The surface this nanobody covers on its target, a PemK/MazF family toxin from Actinomycetota, is built from several strands, the loops around them and a short helical turn. It mixes nonpolar side chains, including several prolines, with threonines and basic residues.

Target sequence: MARRPSRRRASRRDRARPLGRALGGPLTLGIHRGDLWWADVPGDKRRPVLVLTRERFIPRLTAVLVAPVTTTVRGIPTEVRMGPADGMPQPCAANFDNMFTLASGRFAQRITALPSTRLEDVCEAYRFAAEC

Starting nanobody: QVQLQESGGGLVQPGGSLRLSCAASGSTSNIKYMGWYRQVPGKERELVATIDSGGTAYFADSARGRFTISRGNAKNTVYLQMNNLKPEDTAVYYCWSNDKREDFGYTWGQGTQVTVSS

Numbering runs sequentially along each chain and follows no antibody scheme. All structures and binding changes here are computed predictions, not experimental observations.

At the start, the binder's CDR3 places Asp103 against target Lys45, Arg47, Thr70 and Thr71, with Phe104 and Tyr106 beside target Trp38. The target segment from Pro84 to Pro91 meets binder Tyr33 in CDR1, Thr50 and Tyr58 in CDR2, Trp96 in CDR3, and framework residues Tyr37 and Leu47. Framework Glu44 pairs with target Arg110. Each variant carries one mutation in the binder and is compared with the parent, the best design up to that point.

## Phe104→Leu

The Phe104→Leu variant is set against the parent, and its predicted binding is judged far worse. The CDR3 phenylalanine nestles among target Trp38, Pro48, Val69, Thr70, Thr71 and Cys92. With leucine, the binder cannot be placed reliably. Leucine is still hydrophobic, so the site probably needs the size and flat shape of the ring as well.

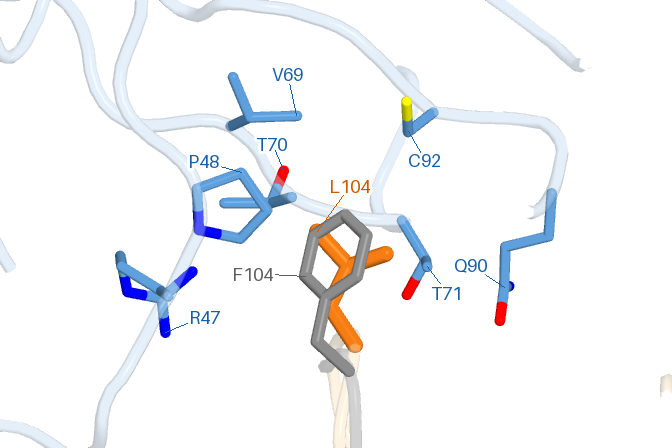
Phe104→Leu is shown near target Pro48, Val69, Thr70, Thr71 and Cys92, with the old side chain gray, the new one orange and target residues blue. Dashes in these pictures mark polar contacts in a single prediction; the text counts only contacts that most of the models share.

## Asp103→Arg

Predicted affinity after Asp103→Arg stands below that of the parent. The aspartate forms a salt bridge with target Arg47, rests against Thr70 and hydrogen-bonds to both the side chain and backbone of Thr71, while its own backbone bonds to Lys45. Arginine loses all of this, and the binder adopts a different pose with a salt bridge to target Asp121. A long cation seems poorly suited to a basic site that accepts a short anion.

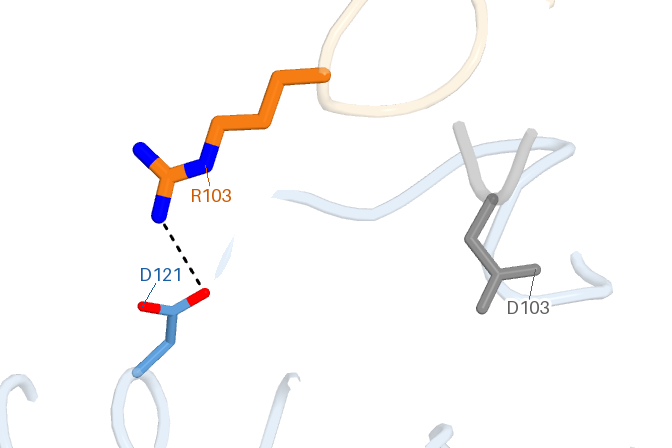
Asp103→Arg is shown with target Asp121, the old binder laid onto the new pose.

## Gly105→Pro

In terms of predicted binding, Gly105→Pro is neither a gain nor a loss. This CDR3 glycine has no lasting contact with the target, and proline only brushes target Lys45 and Arg46. Next door, binder Phe104 gains a backbone hydrogen bond to Lys45 and loses contact with Cys92, changes that may offset each other. The parent keeps glycine.

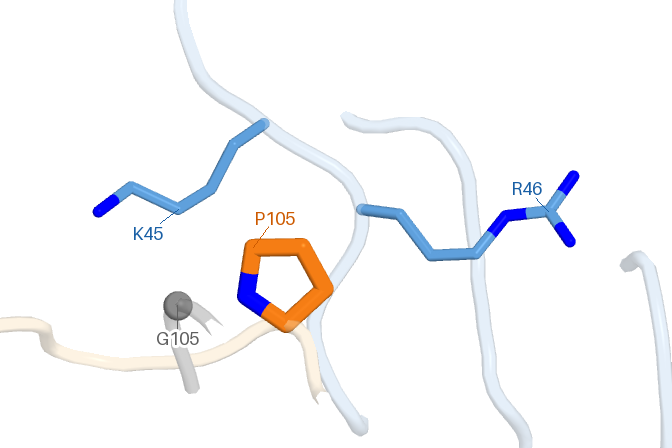
Gly105→Pro is shown beside target Lys45 and Arg46.

## Asn98→Trp

For Asn98→Trp, the computed verdict is a severely impaired binder. The CDR3 asparagine only grazes target Gln90, yet the tryptophan variant has no dependable docking arrangement. So light a contact does not explain the loss. The indole may crowd the interface or disturb the shape of CDR3.

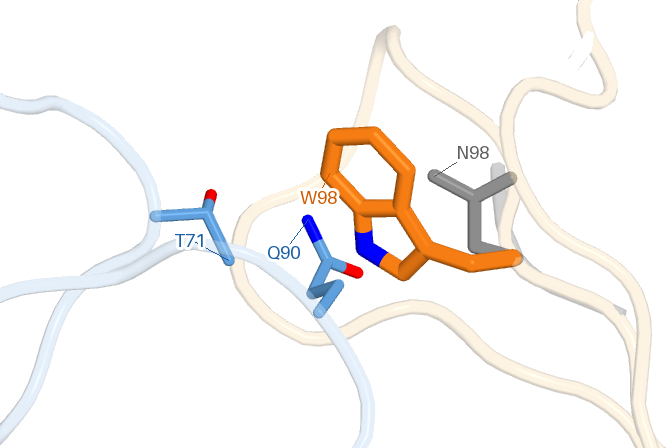
Asn98→Trp is shown near target Thr71 and Gln90, the variant laid onto the parent's pose.

## Asp103→Asn

Relative to the parent, Asp103→Asn is predicted to weaken the association. Asparagine stays against target Thr70, retains the hydrogen bonds to Thr71 and adds one to Thr70. It gives up the Arg47 salt bridge and the backbone bond to Lys45. Because the two side chains are nearly the same size, the result suggests that the negative charge matters and neutral hydrogen bonds cannot fully replace it.

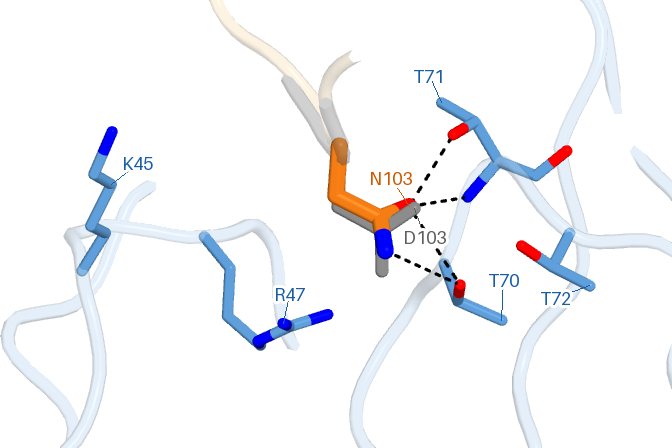
Asp103→Asn is shown among target Lys45, Arg47, Thr70, Thr71 and Thr72.

## Tyr33→Leu

When Tyr33→Leu is compared with the parent, its modelled binding comes out far worse. The CDR1 tyrosine lies against target Gln90 and Pro91, whereas the leucine variant yields no trustworthy placement. Aromatic faces pair well with proline rings, and a shorter, branched side chain probably cannot cover this loop in the same way.

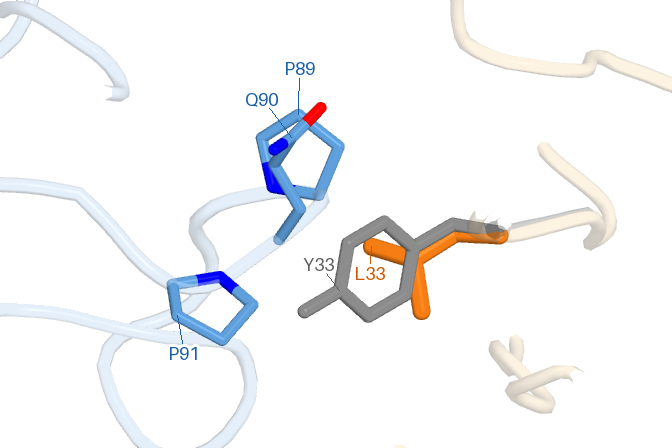
Tyr33→Leu is shown near target Pro89, Gln90 and Pro91, the variant laid onto the parent's pose.

## Asn98→Ser

With Asn98→Ser, expected affinity falls below the parent's. Serine skims target Gln90 just as asparagine does, so the contacts leave the difference unexplained. Since both a larger and a smaller residue fare worse, asparagine may have a particular role in shaping CDR3.

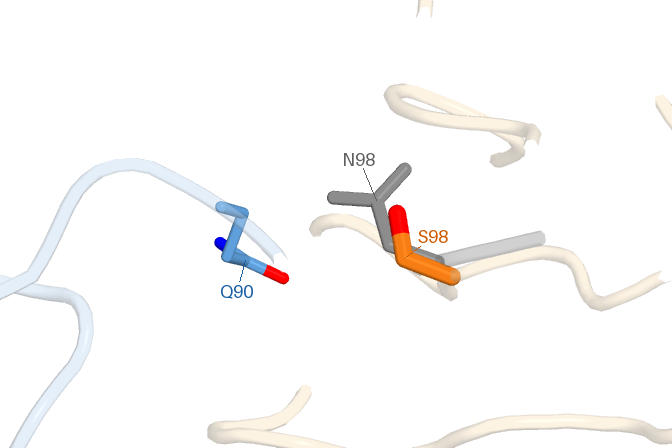
Asn98→Ser is shown beside target Gln90.

## Tyr106→Leu

For predicted binding, Tyr106→Leu is an improvement over the parent. The CDR3 tyrosine contacts target Trp38, Pro89 and Gln90 and hydrogen-bonds to the last of these. Leucine keeps only the two nonpolar partners. Elsewhere, binder Phe104 now reaches target Pro89, and binder Tyr58 reaches Ala85. The smaller side chain may let its neighbours settle more closely, outweighing the lost hydrogen bond. Leu106 is carried forward in the new parent.

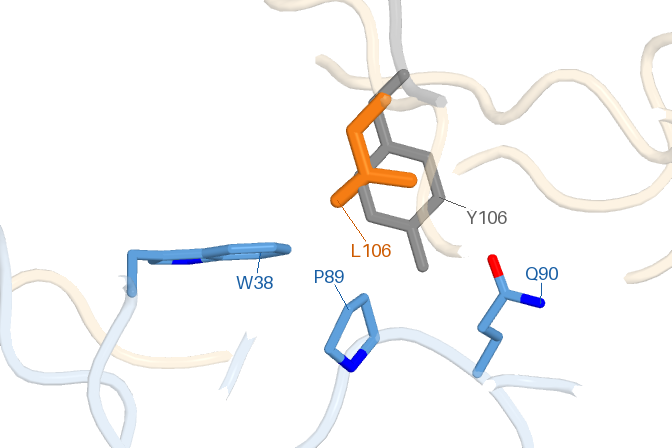
Tyr106→Leu is shown with target Trp38, Pro89 and Gln90.

## Tyr33→Thr

The prediction for Tyr33→Thr is a much poorer binder. Threonine loses the tyrosine's contacts with target Gln90 and Pro91 and makes only a glancing one with Pro89. Together with the leucine result, this suggests that the position needs the reach and broad face of a ring.

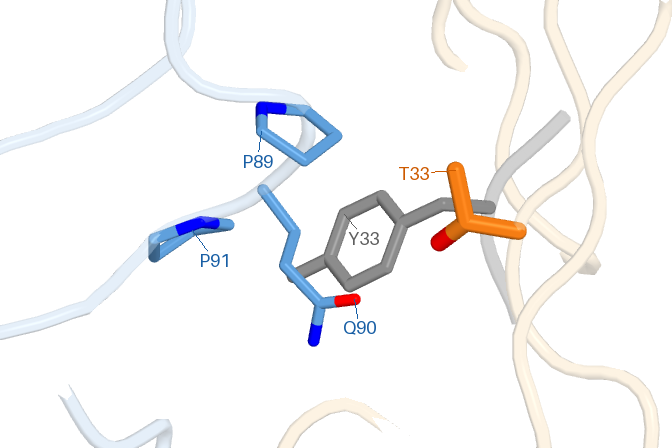
Tyr33→Thr is shown near target Pro89, Gln90 and Pro91.

## Asp103→Tyr

Compared with the parent, Asp103→Tyr greatly weakens the modelled association. No reliable pose emerges to replace the one in which aspartate links target Lys45, Arg47, Thr70 and Thr71. Like arginine and asparagine, tyrosine lacks the negative charge, and its rigid bulk is probably an added burden in this polar site.

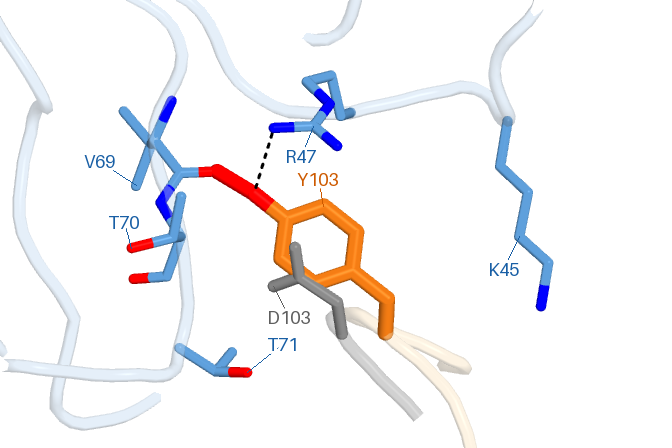
Asp103→Tyr is shown with target Lys45, Arg47, Val69, Thr70 and Thr71.

## Asn98→Glu

The Asn98→Glu variant is judged worse than the parent in predicted binding. Glutamate turns a faint contact with target Gln90 into close packing and a hydrogen bond, but binder Leu106 loses its contact with target Pro89. The added bond may come at the expense of the nonpolar fit nearby. As with tryptophan and serine, the replacement may suit the CDR3 conformation less well than asparagine does.

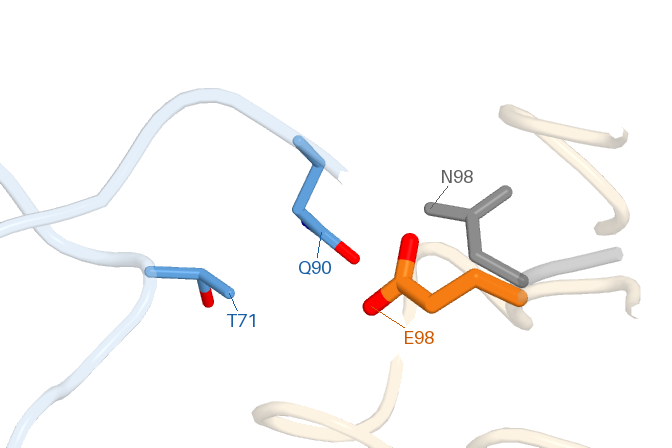
Asn98→Glu is shown near target Thr71 and Gln90.

## Phe104→Val

Computed affinity after Phe104→Val stands far below the parent's. In this parent the ring touches target Trp38, Pro48, Val69, Thr70, Thr71, Met88, Pro89, Gln90 and Cys92. Valine keeps Trp38, Pro48 and Thr70 and picks up Arg47, but loses the rest. The pose shifts, and binder Asp103 loses its backbone bond to target Lys45. Like leucine, valine appears too small to span the site, and the effect spreads to its neighbour.

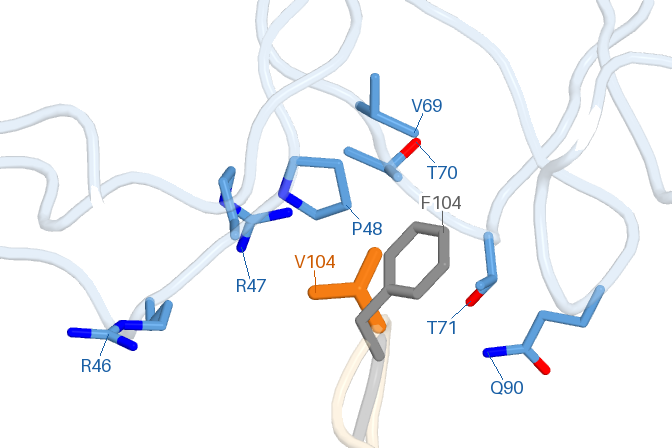
Phe104→Val is shown among target Arg47, Pro48, Val69, Thr70, Thr71 and Gln90.

## Glu102→Gln

As far as predicted binding goes, Glu102→Gln is about level with the parent. Either residue at this CDR3 position makes only marginal contact with target Lys45 and Thr71. Charge seems to matter little here, in contrast to binder position 103, where the acid forms a salt bridge. The parent retains glutamate.

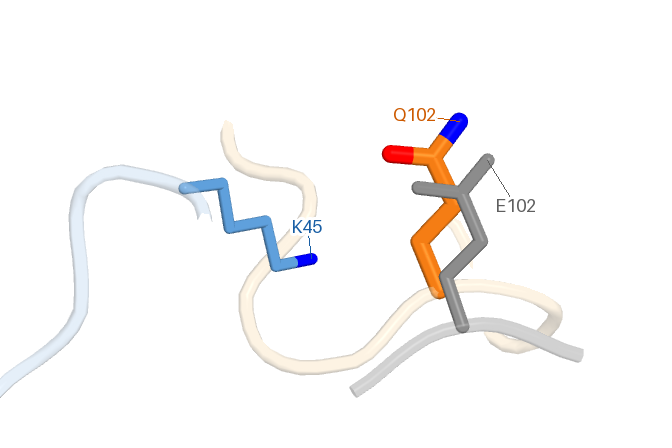
Glu102→Gln is shown beside target Lys45.

## Tyr58→Leu

On Tyr58→Leu, the computed verdict is an improved binder. The CDR2 tyrosine lies against Pro84 and Ala85 in the target's helical turn, and leucine keeps only Pro84. Binder Glu44 recovers the salt bridge to target Arg110 that it had in the starting design, while binder Phe104 loses contact with Thr70. The local contacts alone do not explain the gain, which may come from a small reseating of the binder. Leu58 joins Leu106 in the new parent.

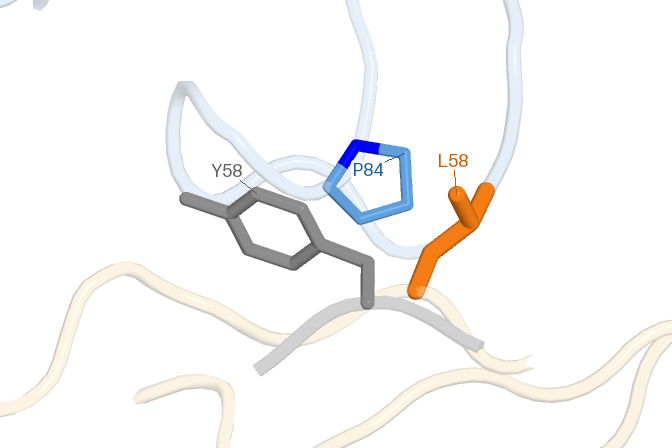
Tyr58→Leu is shown with target Pro84, the old binder laid onto the new pose.

## Phe104→Glu

Against the parent, Phe104→Glu is expected to weaken the association sharply. The phenylalanine sits among target Trp38, Pro48, Val69, Met88, Pro89 and Cys92, along with Thr71 and Gln90, and the glutamate variant finds no credible pose. It lacks the ring, as leucine and valine do, and probably also pays for bringing a charge into largely nonpolar surroundings.

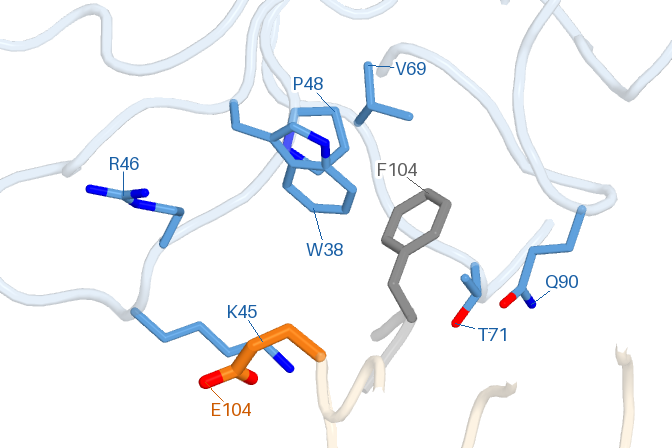
Phe104→Glu is shown near target Trp38, Lys45, Pro48, Val69, Thr71 and Gln90, the variant laid onto the parent's pose.

## The resulting design

The best design carries Tyr106→Leu and Tyr58→Leu. Its predicted binding is far better than that of the starting nanobody, although the modelled interface is only moderately certain.

Final sequence: QVQLQESGGGLVQPGGSLRLSCAASGSTSNIKYMGWYRQVPGKERELVATIDSGGTALFADSARGRFTISRGNAKNTVYLQMNNLKPEDTAVYYCWSNDKREDFGLTWGQGTQVTVSS

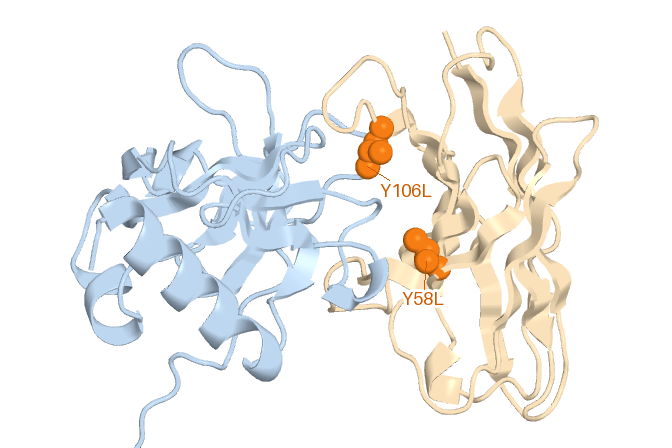
The whole final complex is shown with the target pale blue, the binder pale orange and the side chains of Leu58 and Leu106 as orange spheres.

## What this target wants

The predictions favor an interface carried by Phe104, Asp103 and Tyr33 of the binder. Position 104 calls for an aromatic ring in the site formed by target Trp38, Pro48, Val69 and Cys92. Position 103 calls for a short acid that pairs with target Arg47 and bonds to Thr71. Position 33 calls for a broad ring against target Gln90 and Pro91. Other aromatics at 33 and 104 remain untested.

Around these anchors, the predictions prefer leucine to tyrosine at binder position 106, against target Trp38 and Pro89, and at 58, against Pro84. They also favor keeping binder Asn98, which hydrogen-bonds to target Gln90 in the final model. Glutamine at 102 and proline at 105 are tolerated without predicted benefit. Binder Tyr37, Leu47, Thr50 and Trp96 line the target's Pro84–Pro89 stretch and Glu44 pairs with Arg110, but none is mutated here, so their individual importance is unknown.

The predictions argue against smaller, nonaromatic residues at 33 and 104, a charge at 104, and neutralizing or reversing the charge at 103. They also warn against choosing a mutation just because it adds a hydrogen bond: modelled binding drops with the extra bond from Glu98 and improves when Leu106 gives one up.